# Substitutions in a minibinder against a Flavobacterium DUF1569 protein

The starting design is a helical minibinder of 92 residues, set against a largely hydrophobic surface of a DUF1569 domain-containing protein from an unclassified Flavobacterium.

Starting binder: NELYEYLEELEKDEDLSEQNKEIIASLAEKVKDIDEEDLDDFEFAKQLARALFEDYEERGGDEEELMKAFDMDEFEFDMLQAVVNGDDEDFV

Target: MKNIFNPENNKELMERLQKLSPDSQKQWGKMTVSQMLLHCQKPLEVAEQKLVVKRGFISFLFGKMMKTKLINKGESFTQNLPTAKEFIIDTEVDFEKEKQTLKNMLEDYGLRGESVIVMATHPFFGNLSPEEWGILFYKHLDHHFTQFSV

Binder residues L3, Y6, L7, L27, L52, F70 and M72 surround the target's F57. Binder helices 4 and 6 cover target I58, L61, F62 and M65, with helix 6 also reaching P82 in a target loop. At the edge, binder E2 forms a salt bridge with target R55.

All structures and binding effects here are computed rather than measured, and may be mistaken. Each mutant carries substitutions in the binder and is compared with the reference, the best design so far.

## 1. F75->M

Binder F75, in helix 6, rests on target P82. Might the F75->M mutant be expected to bind more poorly?

No; predicted binding is similar, and the starting design remains the reference. Methionine also lies against target P82, suggesting that this contact does not need a ring.

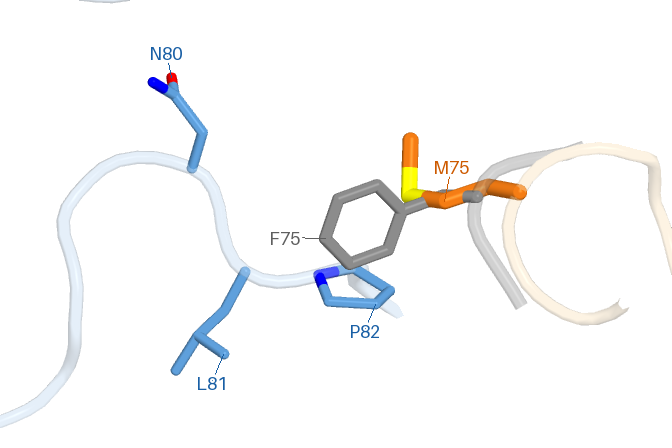
F75->M beside target N80, L81 and P82, with the old side chain in gray, the new one in orange and target residues in blue. In every panel, a dashed line is a polar contact in that particular model; the text goes by what most predictions agree on, which may be fewer bonds.

## 2. Y6->V + D40->Y + F75->Q

Binder Y6, in helix 1, touches target G56, F57 and F60 and hydrogen-bonds to the F57 backbone. Binder D40 meets target K64 and the M65 backbone, while binder F75 covers target P82. Is binding preserved, improved or reduced following these substitutions?

It is predicted to be greatly reduced, so the reference stays. The mutant cannot be placed reliably on the target, leaving no contacts to explain the loss.

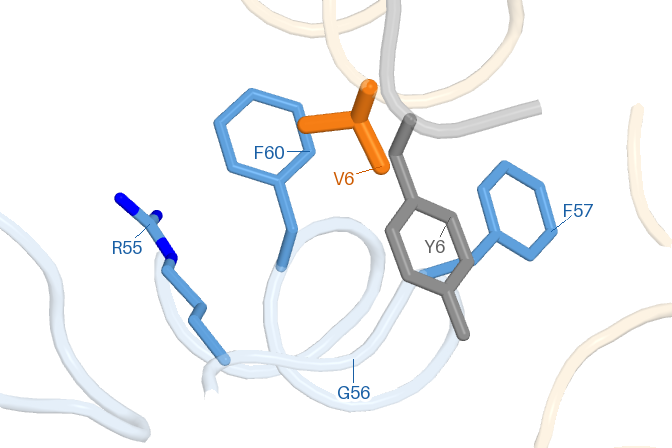
Y6->V beside target R55, G56, F57 and F60.

## 3. Y6->L + L52->I

Binder Y6 and L52 flank target F57 from helices 1 and 4. Is the interaction likely to be reinforced by Y6->L + L52->I?

No, it is predicted to be undermined, and neither substitution is kept. The modelled placement is again uncertain. A poorer fit around target F57 is plausible, but either change could be responsible.

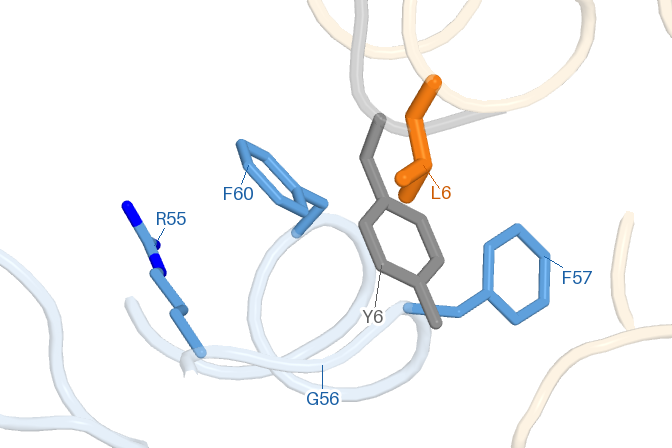
Y6->L near target G56, F57 and F60.

## 4. M79->F

Binder M79, in helix 6, touches target I58. What does M79->F do to complex formation?

Complex formation is predicted to be favoured, and this mutant becomes the reference. Phenylalanine keeps target I58 and reaches F62 and P82 as well. Its broad, nonpolar ring probably fills the space between the target's helix and loop better than slender methionine does.

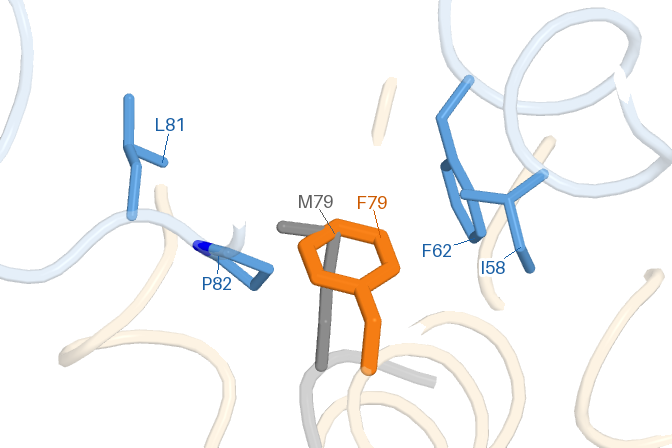
M79->F among target I58, F62, L81 and P82.

## 5. L3->V + F79->W

Binder L3 lies against target F57 and F60, and binder F79 against target I58, F62 and P82. Might this mutant be expected to bind more poorly?

Yes, poorer binding is expected, and the reference stands. Tryptophan adds target N80 and L81, with a hydrogen bond to the N80 backbone, but the shorter valine loses target F57. That loss or the tryptophan's bulk may outweigh the added contacts.

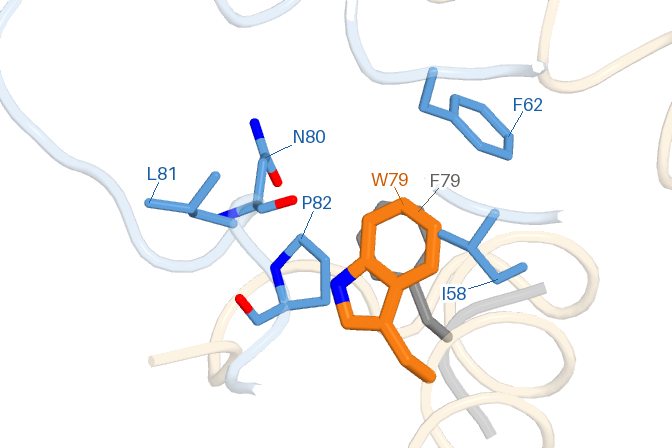
F79->W among target I58, F62, N80, L81 and P82.

## 6. D40->A + V92->S

In the reference, binder D40 in helix 3 touches target K64 and hydrogen-bonds to T68. The binder's terminal V92 grazes target K69 and T78. Is binding preserved, improved or reduced by replacing both?

It is predicted to improve, and both substitutions are carried forward. Alanine keeps target K64, while serine only brushes the target. Binder E37 gains a salt bridge to target K64, and binder L39 a backbone hydrogen bond to target M65. A smaller residue may let helix 3 settle closer, although serine could also contribute.

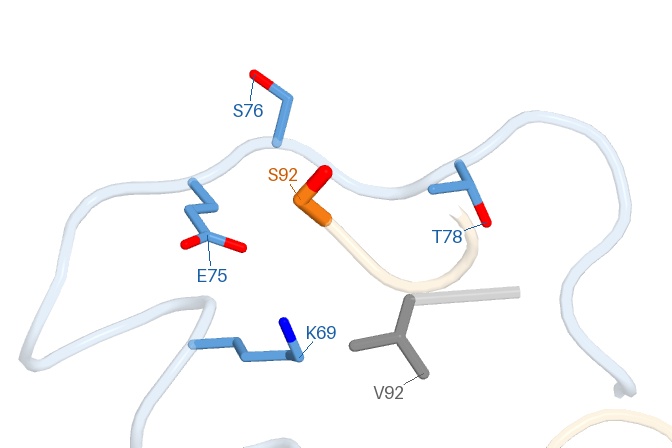
V92->S near target K69, E75, S76 and T78, with the old binder laid onto the new pose.

## 7. A40->P

Binder A40 sits against target K64. Is the interaction likely to be reinforced by A40->P?

No, a weaker interaction is predicted, and alanine stays. Proline makes only glancing contact with target M65, and the bonds just gained by binder E37 and L39 disappear. Proline restricts the backbone and lacks an amide hydrogen, so it probably distorts this part of helix 3.

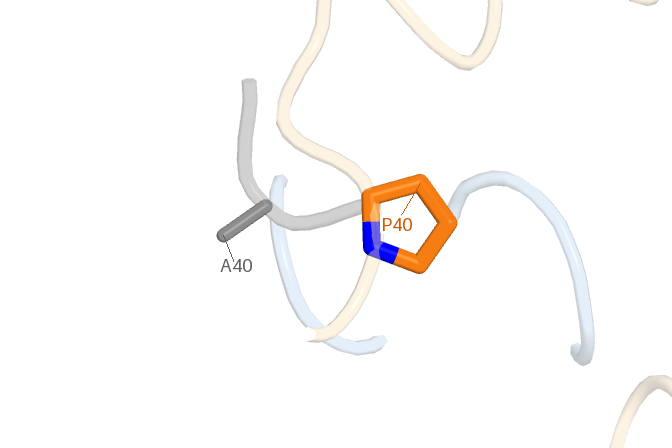
A40->P, with the old binder laid onto the new pose and no target residue near enough to draw.

## 8. L48->F + F79->H

Binder L48, in helix 4, touches target L61, and binder F79 now reaches target I58, F62, M66, L81, P82 and F124. How does this pair affect complex formation?

Complex formation is predicted to be strongly disfavoured, and the pair is dropped. Histidine keeps only target P82. Binder F48 reaches target F57, but binder L3 and L7 lose it. A polar ring in a hydrophobic pocket and crowding around target F57 are both plausible causes.

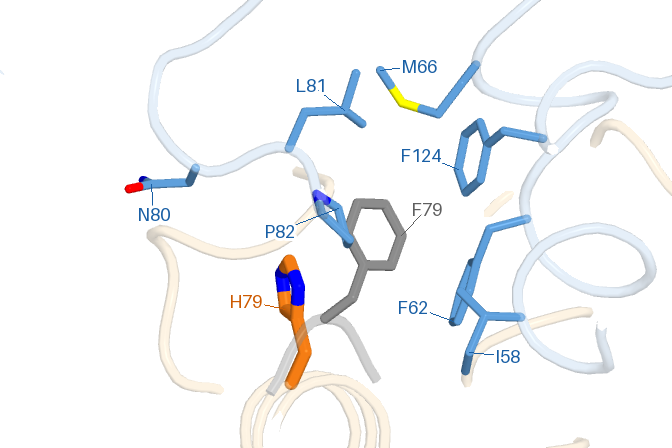
F79->H among target I58, F62, M66, L81, P82 and F124.

## 9. L27->F + D73->N + F75->S

Binder L27, in helix 2, touches target F57. The binder's loop residue D73 skims target K85, and binder F75 rests on target P82 and T83. Might this mutant be expected to bind more poorly?

No; it is predicted to bind better and becomes the reference. Binder F27 keeps target F57, while asparagine and serine each hydrogen-bond to the backbone of target T83. Small polar side chains seem to suit this loop's accessible backbone, though no single substitution can take the credit.

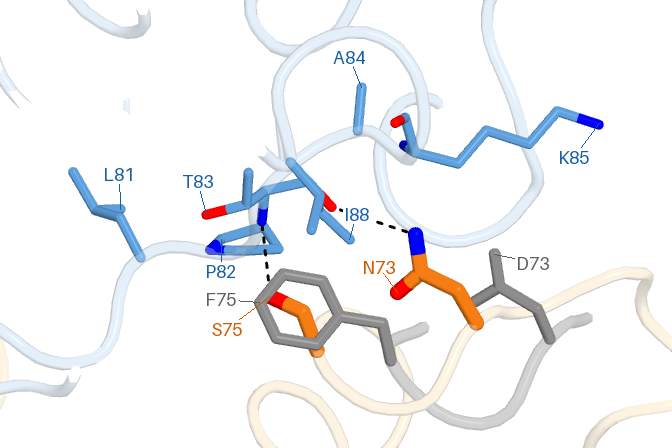
F75->S and D73->N beside target P82, T83, A84 and K85.

## 10. N73->I + F79->S

Binder N73 bonds to the backbone of target T83, and binder F79 fills the pocket between target F62 and P82. Is binding preserved, improved or reduced following N73->I + F79->S?

A large reduction is predicted, so the reference holds. Isoleucine touches target K85 but has no side-chain group for hydrogen bonding, and binder S75 also loses its bond. The new serine retains only target P82. The emptied pocket and lost bonds probably both matter.

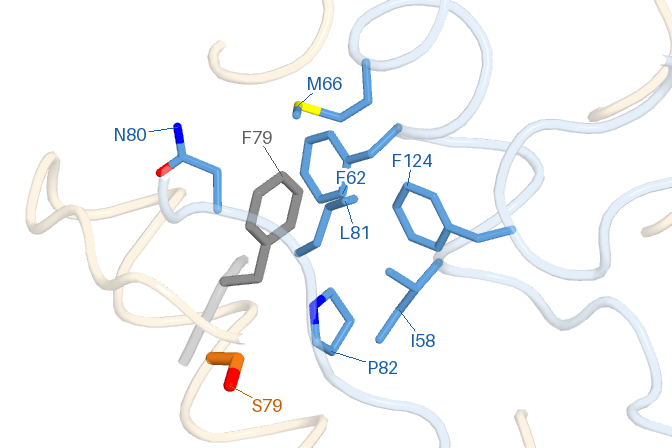
F79->S among target I58, F62, M66, L81, P82 and F124.

## 11. A49->S + D90->S

Binder A49, in helix 4, touches target F62, while D90 in the binder's tail has no lasting contact. Is the interaction likely to be reinforced by serine at both positions?

No, it is predicted to stay much as it is, and neither is kept. Binder S49 grazes target L61 and F62, and binder S90 grazes target T78. Both changes may be mild, or their effects may cancel.

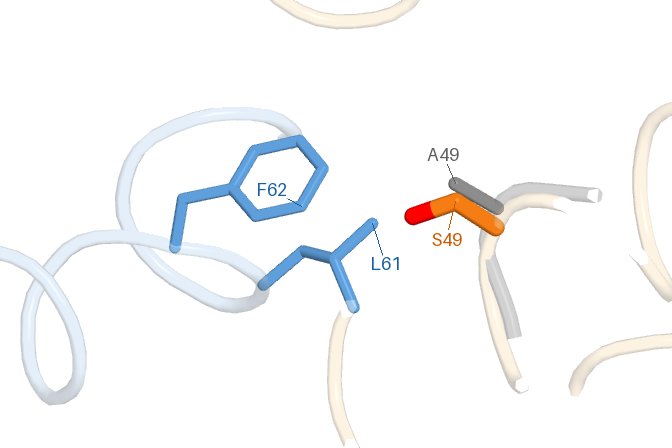
A49->S beside target L61 and F62.

## 12. L39->A

The backbone of binder L39, in helix 3, hydrogen-bonds to that of target M65. What does L39->A do to complex formation?

Complex formation is predicted to be disfavoured, so leucine stays. Alanine makes no persistent contact, and binder L48 and A49 lose target L61 and F62, respectively. Since alanine has the same backbone groups, the leucine side chain probably helps hold the helix where the bond can form.

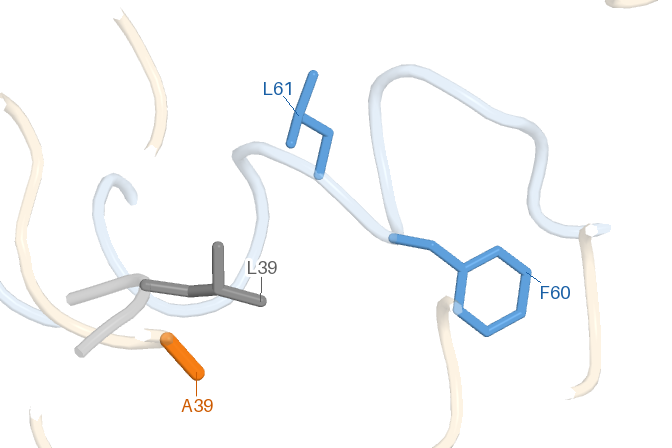
L39->A near target F60 and L61.

## 13. L7->Y + S92->L

Binder L7, in helix 1, touches target F57, and binder S92 now lies against target E75. Might this mutant be expected to bind more poorly?

Yes, much poorer binding is expected, and the reference is unchanged. Tyrosine keeps target F57, while the new leucine reaches target M65 and M66 and bonds through its backbone to K69. However, binder L3 loses target F57 and binder F79 loses target M66. Either larger side chain may displace more valuable packing.

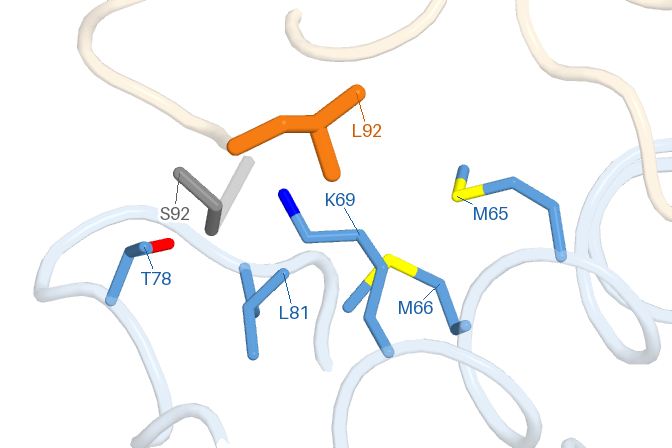
S92->L near target M65, M66 and K69, with the old binder laid onto the new pose.

## 14. Y6->F

Binder Y6 covers target G56, F57 and F60 and hydrogen-bonds to the F57 backbone. Is binding preserved, improved or reduced when Y6->F removes the hydroxyl?

It is predicted to be preserved, and the reference keeps tyrosine. Phenylalanine touches the same residues without the hydrogen bond, which suggests that the ring does most of the work.

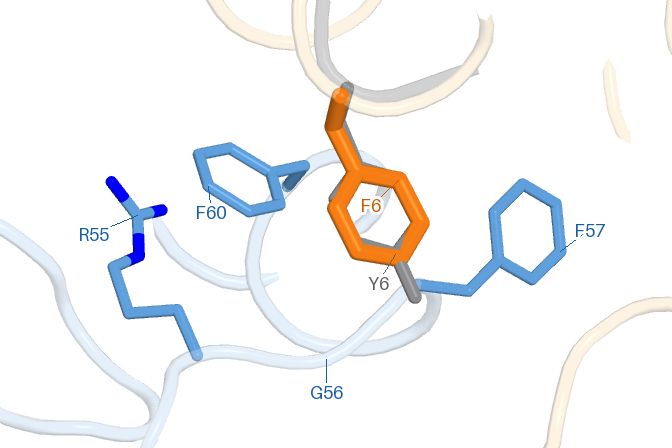
Y6->F beside target G56, F57 and F60.

## 15. Y6->K + E76->R + F91->Y

Binder Y6 lies over target G56, F57 and F60. Binder E76, in helix 6, touches target I58, and F91 in the binder's tail touches target K69. Is the interaction likely to be reinforced by these substitutions?

No, it is expected to be undermined, and none is kept. Lysine loses target F57, and the new tyrosine makes only light contact. Arginine adds target P82 and bonds to the T83 backbone, but binder N73 and S75 lose their bonds there. Both the missing ring and competition for the loop could contribute.

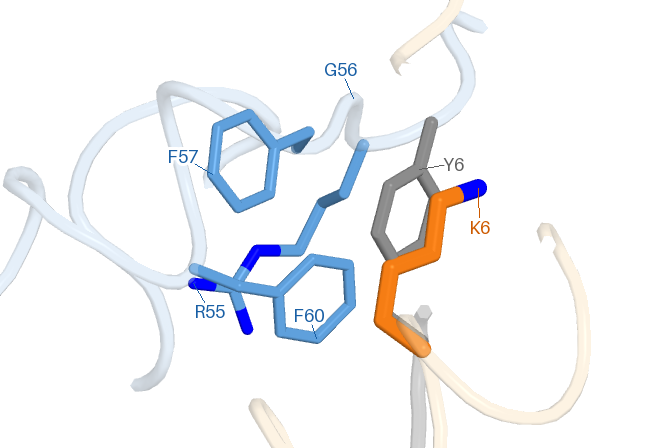
Y6->K beside target R55, G56, F57 and F60.

## 16. A40->L

Binder A40 presents a methyl group to target K64. How does A40->L affect complex formation?

Complex formation is predicted to be disfavoured, and alanine remains. Leucine still touches target K64, but the backbone bond between binder L39 and target M65 is lost, as it is with proline. The extra bulk probably prevents helix 3 from approaching closely.

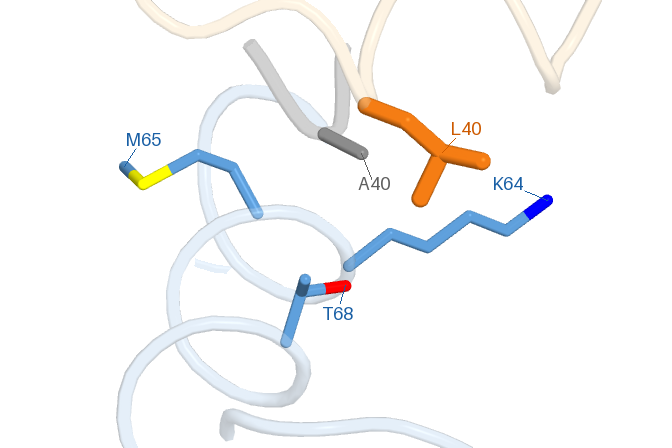
A40->L beside target K64, M65 and T68.

## 17. Y56->A + D90->S

Neither binder Y56, in helix 4, nor binder D90 makes steady contact with the target. Might this mutant be expected to bind more poorly?

No; better binding is predicted, making it the reference. Alanine still has no steady contact, and serine just brushes target N80. Elsewhere, binder F53 gains target F57 as binder L52 and M72 leave it, and binder D71 forms a salt bridge with target K85. The effect seems indirect, perhaps through repacking. D90->S brings no gain in mutant 11, which points toward Y56->A without isolating it.

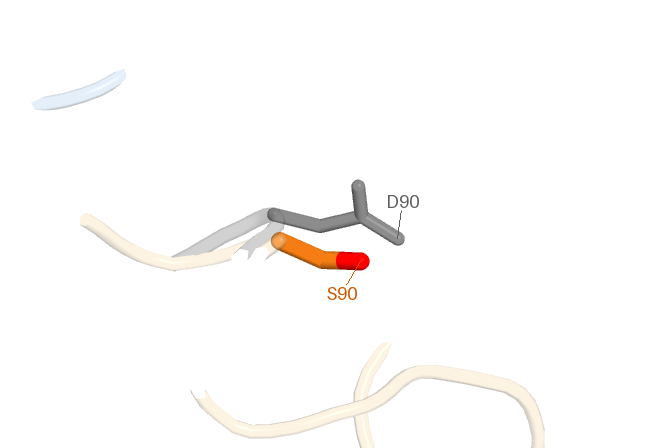
D90->S, with no target residue near enough to draw.

## 18. Y6->L + A40->G + A45->S

Binder Y6 covers target G56, F57 and F60, binder A40 touches target K64, and binder A45 touches target F62. Is binding preserved, improved or reduced following these substitutions?

It is predicted to fall sharply, so the reference stands. Leucine loses target G56 and the hydrogen bond, and glycine scarcely reaches the target. Serine keeps target F62 and bonds to the L61 backbone. Lost ring packing and a more flexible helix 3 may outweigh that gain, but the effects cannot be separated.

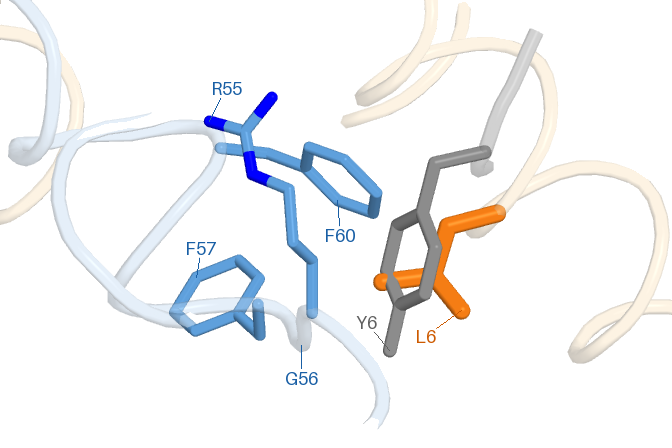
Y6->L beside target R55, G56, F57 and F60.

## What this target wants from a binder

The best design is mutant 17, which is predicted to bind far better than the start. It carries L27->F + D40->A + Y56->A + D73->N + F75->S + M79->F + D90->S + V92->S.

Its sequence: NELYEYLEELEKDEDLSEQNKEIIASFAEKVKDIDEEDLADFEFAKQLARALFEDAEERGGDEEELMKAFDMNESEFDFLQAVVNGDDESFS

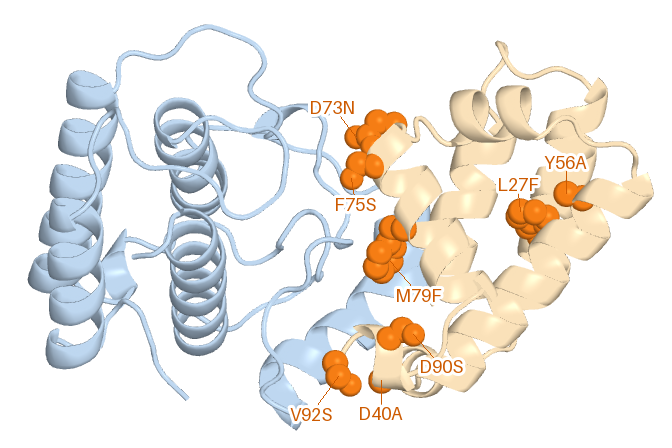
The whole final complex, with the target in pale blue, the binder in pale orange and side chains that differ from the start as orange spheres.

In this confidently modelled interface, binder L3, Y6, L7, F27, F53 and F70 enclose target F57, and the predictions favour keeping that enclosure hydrophobic. Tyrosine and phenylalanine serve about equally at binder position 6. Every mutant without a ring there fares worse, though each also carries other changes.

The clearest preference is for phenylalanine at binder position 79, against target I58, F62, M66, L81, P82 and F124. It is the only substitution to improve predicted binding on its own, while mutants containing tryptophan, histidine or serine there all lose ground.

At the edges, the predictions favour binder L39 and A40, which appear to support the backbone bond to target M65. They also favour a combination that includes small polar residues at binder positions 73 and 75, facing the backbone of target T83. Acidic binder residues complete the rim: E2 pairs with target R55, D71 with target K85, and D88 with target K69 and K73.

The predictions argue against shortening binder L39, placing proline or bulk at position 40, or making position 79 polar. They also favour caution with larger side chains, whose new contacts can come at the cost of existing packing around target F57 and F62.